# A nanobody against a bacterial protein-tyrosine-phosphatase

The target is a bacterial protein-tyrosine-phosphatase: MKDFMKRFHILVVCTGNICRSPMAERMLQHFMPEHFKEIVTVSSAGTDALHGNQATAFAVQAMKLYGIDISDHRARRLNRSMVAEADLILAMEQYHLKIIRVMKLFAAGKAHLLNRFDNSRKPCGVPDPMGGGLDLYTESAKLIHNCLEGFYVYLEERIDA

The starting nanobody is: QVQLVESGGGLVQAGGSLTLSCVASGRSVRDFAMGWFRQAPGKEREFVAAIRGAVGLTNYADSVKGRFTISRDDAKNTVYLQMNSLKPEETAVYYCAANEDGGLGVLEEFYDYWGQGTQVTVSS

Predicted complex (target, then binder):
Amino acid sequence: MKDFMKRFHILVVCTGNICRSPMAERMLQHFMPEHFKEIVTVSSAGTDALHGNQATAFAVQAMKLYGIDISDHRARRLNRSMVAEADLILAMEQYHLKIIRVMKLFAAGKAHLLNRFDNSRKPCGVPDPMGGGLDLYTESAKLIHNCLEGFYVYLEERIDA
Amino acid sequence: QVQLVESGGGLVQAGGSLTLSCVASGRSVRDFAMGWFRQAPGKEREFVAAIRGAVGLTNYADSVKGRFTISRDDAKNTVYLQMNSLKPEETAVYYCAANEDGGLGVLEEFYDYWGQGTQVTVSS
Repeated sequence: MKDFMKRFHILVVCTGNICRSPMAERMLQHFMPEHFKEIVTVSSAGTDALHGNQATAFAVQAMKLYGIDISDHRARRLNRSMVAEADLILAMEQYHLKIIRVMKLFAAGKAHLLNRFDNSRKPCGVPDPMGGGLDLYTESAKLIHNCLEGFYVYLEERIDA
Repeated sequence: QVQLVESGGGLVQAGGSLTLSCVASGRSVRDFAMGWFRQAPGKEREFVAAIRGAVGLTNYADSVKGRFTISRDDAKNTVYLQMNSLKPEETAVYYCAANEDGGLGVLEEFYDYWGQGTQVTVSS
């Protein structure tokens, strides 16, 4: 039996699934408008993730600035099934989009850079903070946070279609 | 320059409800992330809730989630905090704050402009 209230699944992709994509996944969940919470689900994966790895300590610290605890995150390696099952894919960099297209040819239509939704900046990706200090992680978290409003406007239009 | 003036504080019994208002002047609330903080006697000021944007993105402290609702009315340049099921521990001075950077962060250091506060007293 098909249900009108089919869930809409968003997959967030970075390289290691220990910095940027866990932060984005959990921000998207945390700030999700109430009317979407019953319909929309979010997960994340990394193109070169080591399965089971924890988020980095600096990612955990940066997210506490928003009152969000990601210490229970465990990394997942991106696979073709995840790409196929997602209704929408949000990537951190152009490199991630290339890998998604190689995995599934028609996935390009549902995959976007996250920071295209930040109307204050031209989209160039969310830079990888790995190897940097807490300041780079907090800047990455801020860049992700700044994308949320524009993304939820897009999501309203996308689901209504 | 933005000025923030809180009102609506008072005495309420535990389990009761109260609505706080924060009227902004000089600039529009649309230009900021608007937040509420509170300071109980002898304690540091702590985050309660914040709101930004036309979509109405919100953030809440875990201790108030589900009981408090932040909202805003851009036409009246006013932010509200609806507080339900109040507990005696929530006795505090409540402050309205504005973050010009627009983030919904929970640290008071992120907020650039502050009101003078309104007292809420919850009796047992």

## The site

The site is mostly helical and takes in target residues H30 and F31, the segment around L65 and Y66, and the stretch from K142 to E156. At the start, the binder's CDR2 lies against E149 and Y152 and reaches H30, while its CDR3 meets F31, L65, K142 and H145. Residues are numbered sequentially along each chain, not by an antibody scheme.

Every structure and every change in binding described here is computed, and none has been measured. Each variant is compared with the parent sequence, meaning the best design up to that point.

## Around E149, L65 and H145

The first replacement, A54R in CDR2, is predicted to be neutral. Binder A54 hydrogen-bonds to target E149 through its backbone, and R54 does the same. Despite the nearby acid, the arginine forms no salt bridge, and the parent sequence stays as it is.

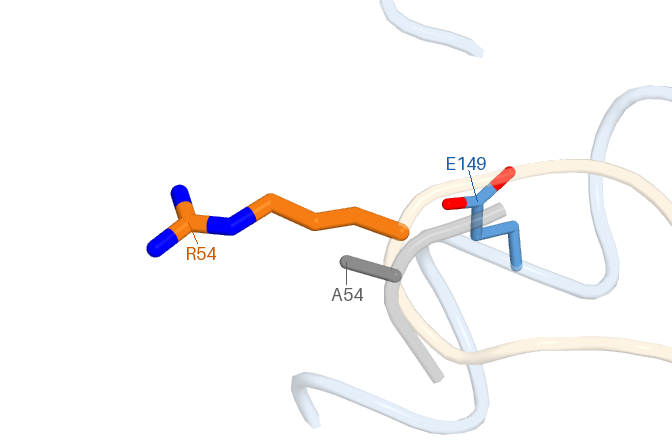
A54R beside target E149, with the old side chain gray, the new one orange and target residues blue, as in all the close-ups. Only one of the repeated predictions is pictured each time, with dashes for its possible hydrogen bonds; the discussion ignores those that don't recur across predictions.

With G105L in CDR3, predicted binding is stronger. The glycine only grazes target L65 and Y66, whereas leucine packs against both, probably burying nonpolar surface that had been left open. In CDR2, R52 trades its salt bridge with target E149 for a hydrogen bond to N146, and V55 gains a backbone hydrogen bond to E149. This variant becomes the parent sequence.

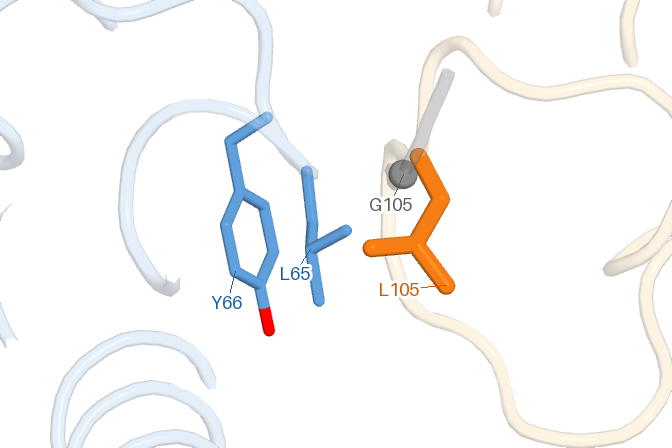
G105L with target L65 and Y66.

Next door, L104E is predicted to be strongly deleterious. Binder L104 rests on target F31 and H145, with a backbone hydrogen bond to the histidine. The glutamate variant cannot be placed reliably on the target, plausibly because burying a charge against these rings is costly.

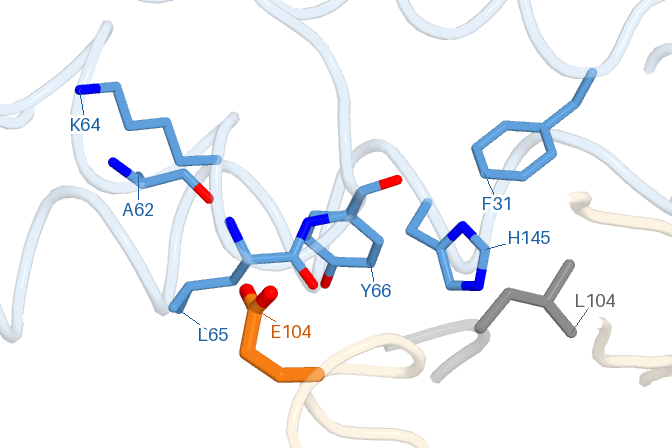
L104E overlaid on the parent's pose, near target F31, Y66 and H145.

Together, V55Y and G103L are predicted to be beneficial. Binder V55 touches only target E149. Tyrosine keeps that packing and the backbone hydrogen bond, extends over P33, Y152, V153 and E156, and hydrogen-bonds to E156. In CDR3, where G103 brushes target H145, leucine packs on both H145 and K142, whose long side chain offers a nonpolar stem. Binder R52 also recovers its salt bridge with E149. Either replacement could drive the gain, and both enter the parent sequence.

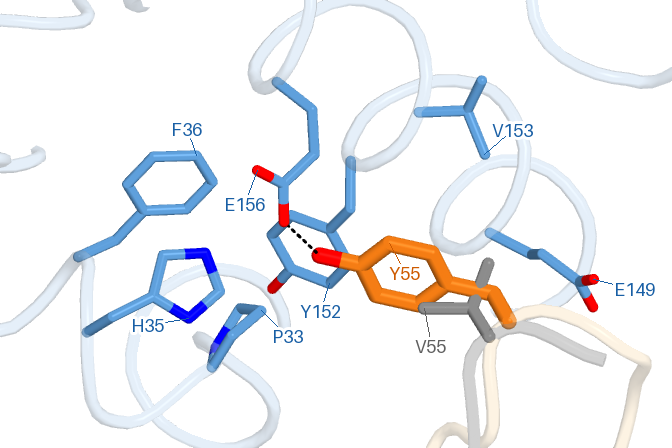
V55Y among target P33, E149, Y152, V153 and E156.

## From H30 to the helix bearing E149

N59R makes predicted binding much weaker. Binder N59 packs on target F31 and hydrogen-bonds to H30 and the backbone of Y66, linking separate segments of the site. With arginine, no dependable model of the complex emerges. A long, charged side chain probably cannot reproduce the close fit of the short amide.

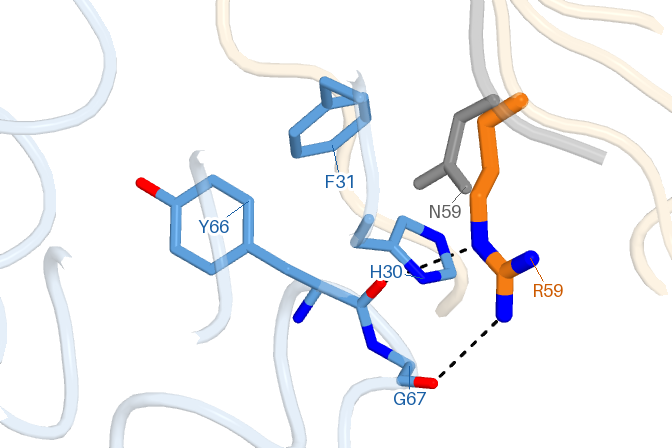
N59R with target H30, F31, Y66 and G67.

Predicted binding is weaker when A54I is combined with L103G. The isoleucine loses the backbone hydrogen bond to target E149 and hardly meets that residue. Returning to glycine at 103 gives up the packing on target K142 and H145, and binder Y55 stops packing on E156. The losses fall in both loops, so neither replacement can be singled out.

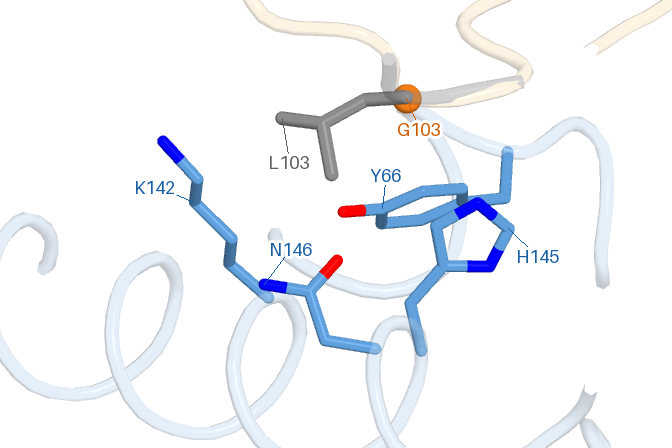
L103G near target K142, H145 and N146.

The pair L57V and L104Y is predicted to be highly deleterious. In the parent sequence, L57 lies on target L148 and Y152, and L104 on F31. The variant has no trustworthy bound structure. Valine may be too short for its patch, or tyrosine too large for its space, or both.

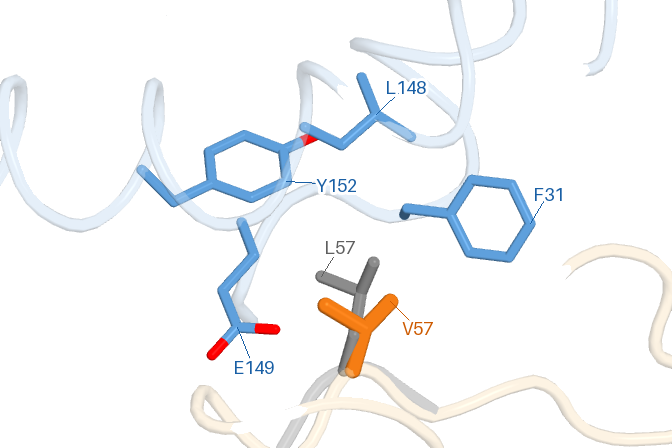
L57V superimposed on the parent's pose, with target F31, L148, E149 and Y152.

R52K with D101L leaves predicted binding about the same. The lysine packs on target H145 in place of the arginine's salt bridge to E149. Binder D101, paired with target K142 at the start, by now scarcely reaches it, and leucine there makes no lasting contact. Neither charge pair seems essential, and the parent sequence is kept.

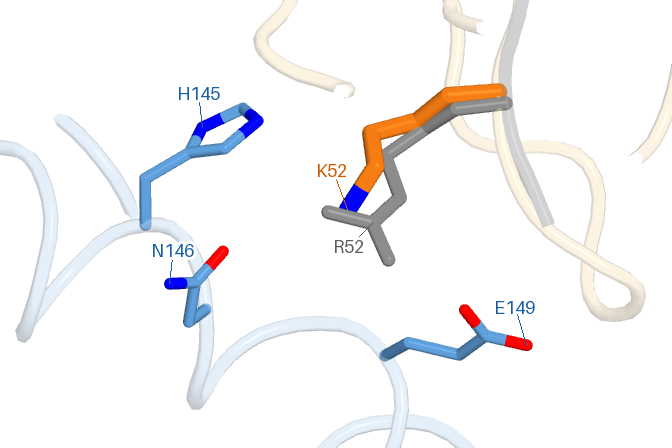
R52K beside target H145, N146 and E149.

Y55L is predicted to be neutral. Leucine retains the backbone hydrogen bond to target E149 and the packing on E149, Y152 and V153. It loses P33 and E156, and binder L57 slips off target L148. The tyrosine's extra reach therefore appears dispensable, which shows that a longer contact list need not mean a better design. Y55 stays in the parent sequence.

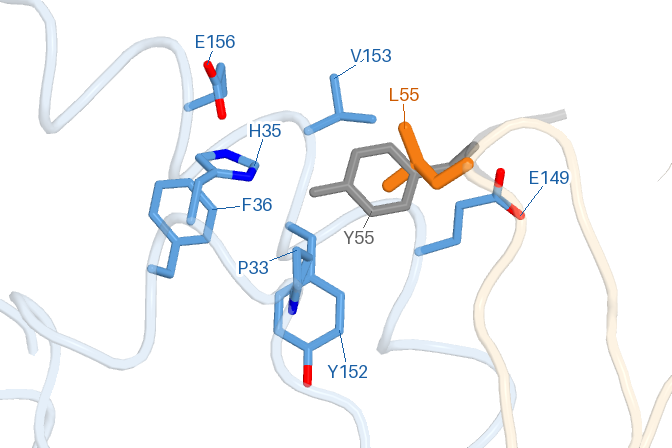
Y55L among target P33, E149, Y152, V153 and E156.

## The nonpolar contacts of both loops

Combining L105I and L107M has no appreciable effect on predicted binding. Isoleucine covers target L65 and Y66 as leucine does, and methionine packs on L65, which L107 only skims. Binder R52 adds packing on target H145. This surface seems to accept more than one aliphatic shape, but neither replacement is carried forward.

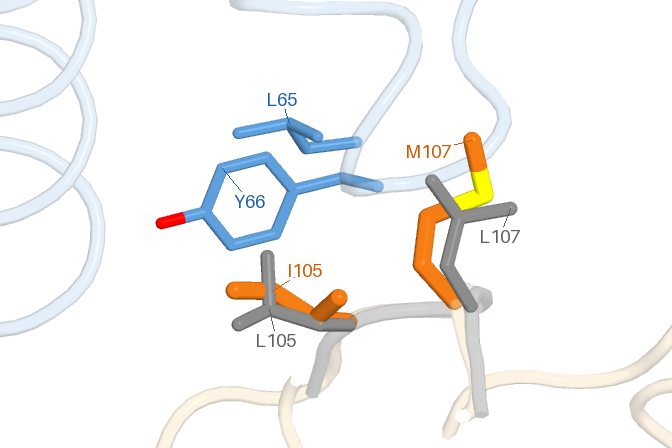
L105I and L107M with target L65 and Y66.

For L103M with L104W, predicted binding is far weaker. The parent's leucines cover target K142, H145 and F31, while the variant finds no convincing position on the target. Crowding by the large tryptophan would fit the other results at 104, although the methionine may contribute.

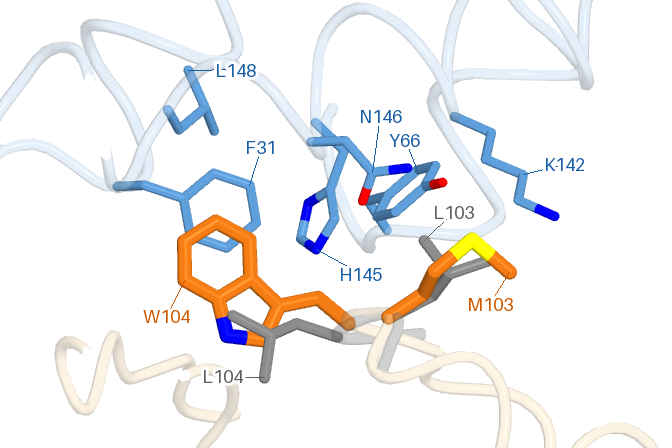
L103M and L104W overlaid on the parent's pose, near target F31, K142, H145 and L148.

Y55H together with L103W is predicted to be strongly deleterious. Histidine keeps the backbone hydrogen bond to target E149 but packs only on V153, losing even the E149 and Y152 packing that leucine preserves. Tryptophan at 103 holds target K142 but leaves H145. A more polar ring at 55 and a bulkier one at 103 are both plausible causes.

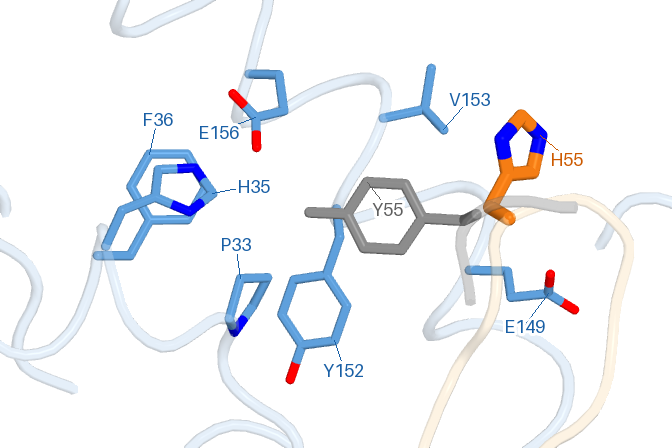
Y55H with target P33, E149, Y152, V153 and E156.

Much weaker binding is predicted for N59L with L105I. Leucine at 59 packs on target H30 and F31, but its side chain cannot make the asparagine's hydrogen bonds to H30 and the Y66 backbone. Isoleucine at 105 still covers target L65 and Y66 and has already appeared in a neutral variant, so the lost hydrogen bonds are the likelier cause.

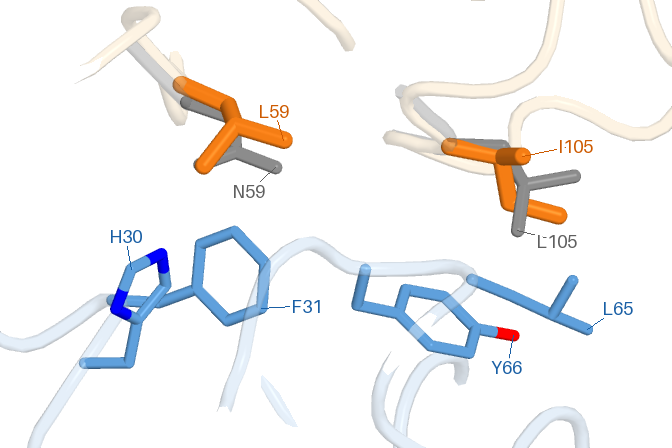
N59L and L105I with target H30, F31, L65 and Y66.

When L57N accompanies L105M, the pair is predicted to be severely deleterious. Asparagine at 57 keeps target Y152 but loses L148, while methionine at 105 retains L65 and Y66. Binder R52 gains packing on target H145, but Y55 leaves V153 and L104 loses its backbone hydrogen bond to H145. A polar amide on a nonpolar patch may unsettle both loops, though it is not tested alone.

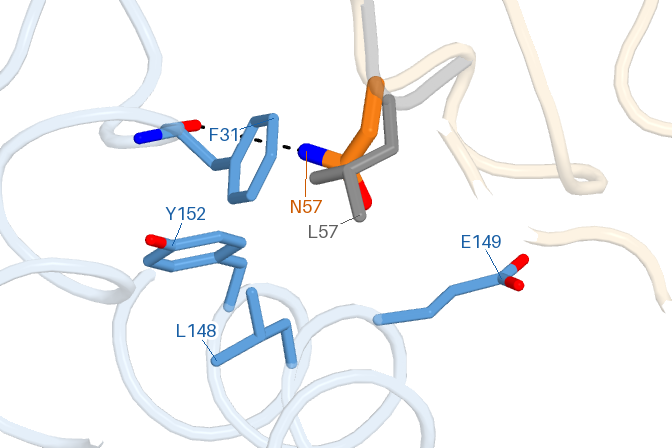
L57N near target F31, L148, E149 and Y152.

## Around F31 and the L65–G67 segment

V106Y is predicted to be strongly deleterious. Binder V106 packs on target Y66 and G67, and its backbone hydrogen-bonds to that of L65. The tyrosine variant yields no credible complex. Such a bond requires the main chains to come close, which probably leaves little room for a large ring.

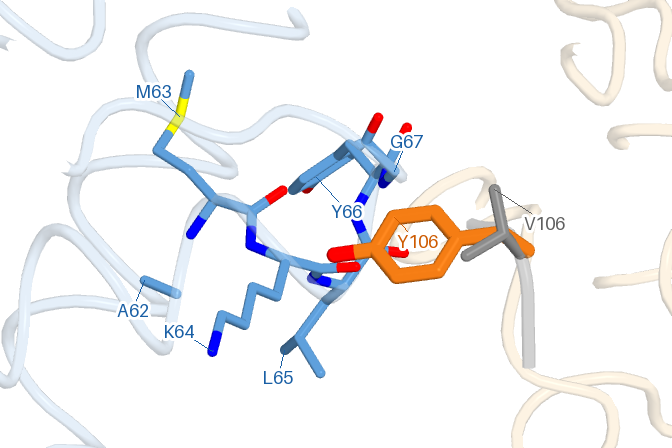
V106Y superimposed on the parent's pose, with target L65, Y66 and G67.

With G53S and F110P, predicted binding is again far weaker, and the variant's placement is uncertain. In the parent sequence, G53 lightly touches target E149 and F110 packs on L65. Proline removes that aromatic contact and restricts the backbone, while serine may disturb a turn that needs glycine. The two effects cannot be separated.

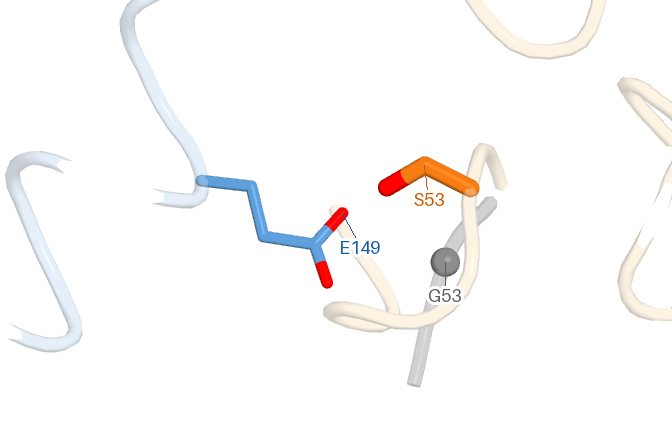
G53S overlaid on the parent's pose, beside target E149.

N59D is predicted to be deleterious, though less so than the other variants at this position. Aspartate keeps a hydrogen bond to target H30 and packs on H30 and F31, but loses the bond to the Y66 backbone. It has asparagine's shape without its donor NH2 group, so that donor likely matters, and the added charge may also cost something.

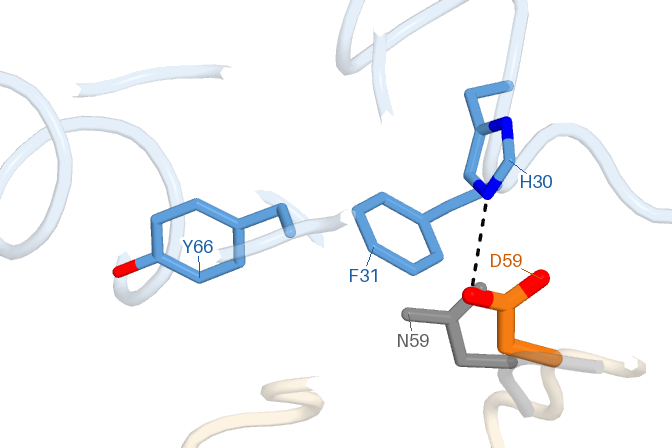
N59D with target H30, F31 and Y66.

L104V with L105F gives much weaker predicted binding. Valine packs on target F31 and H145 but lacks the backbone hydrogen bond to H145, and phenylalanine still lies on L65 and Y66. Binder R52 gains packing and a hydrogen bond with H145. The lost backbone bond may contribute, but the contacts do not readily explain so large a drop.

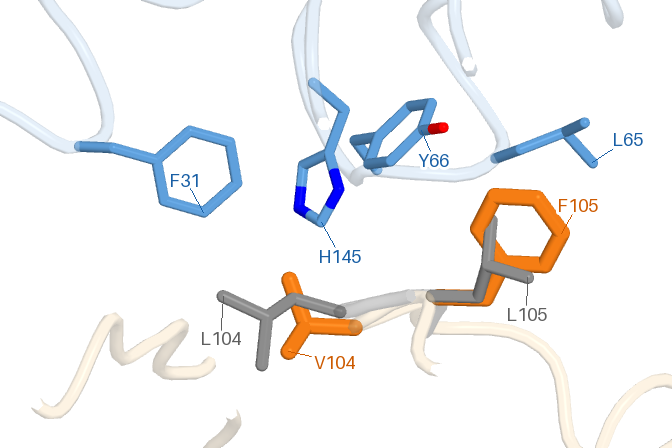
L104V and L105F with target F31, L65, Y66 and H145.

## What the target wants from a binder

The best design carries V55Y, G103L and G105L. Its interface is modelled with confidence, and its predicted binding is much stronger than that of the starting nanobody.

Its sequence is: QVQLVESGGGLVQAGGSLTLSCVASGRSVRDFAMGWFRQAPGKEREFVAAIRGAYGLTNYADSVKGRFTISRDDAKNTVYLQMNSLKPEETAVYYCAANEDGLLLVLEEFYDYWGQGTQVTVSS

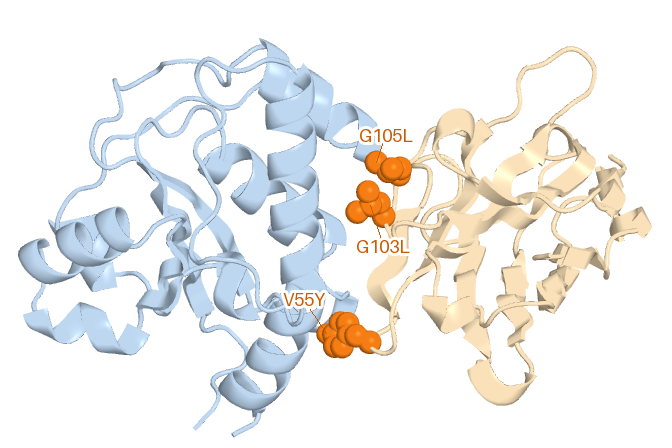
The final complex, with the target pale blue, the binder pale orange and the side chains that differ from the start as orange spheres.

The predictions favor a run of medium-sized aliphatic side chains in CDR3: L103 against target K142 and H145, L104 against F31, L105 against L65 and Y66, and V106 against Y66 and G67. The clearest single gain comes from giving position 105 a leucine, and isoleucine also appears tolerable there. Every variant that alters L104 fares badly, though only glutamate is tested alone.

In CDR2, the predictions favor asparagine at 59, which can hydrogen-bond to both target H30 and the Y66 backbone. They also favor leucine at 57 over target L148 and Y152, and tyrosine or leucine at 55 over E149, Y152 and V153. The backbone hydrogen bonds to E149, H145 and L65 look worth preserving, whereas the charged side chains at binder positions 52 and 101 seem to matter less.

The changes to avoid are a negative charge at 104, a large ring at 106 and loss of the amide at 59. On the weaker evidence of paired replacements, the predictions also disfavor aromatics at 103 to 105, histidine at 55, a shorter or polar residue at 57, and changing G53 and F110 together.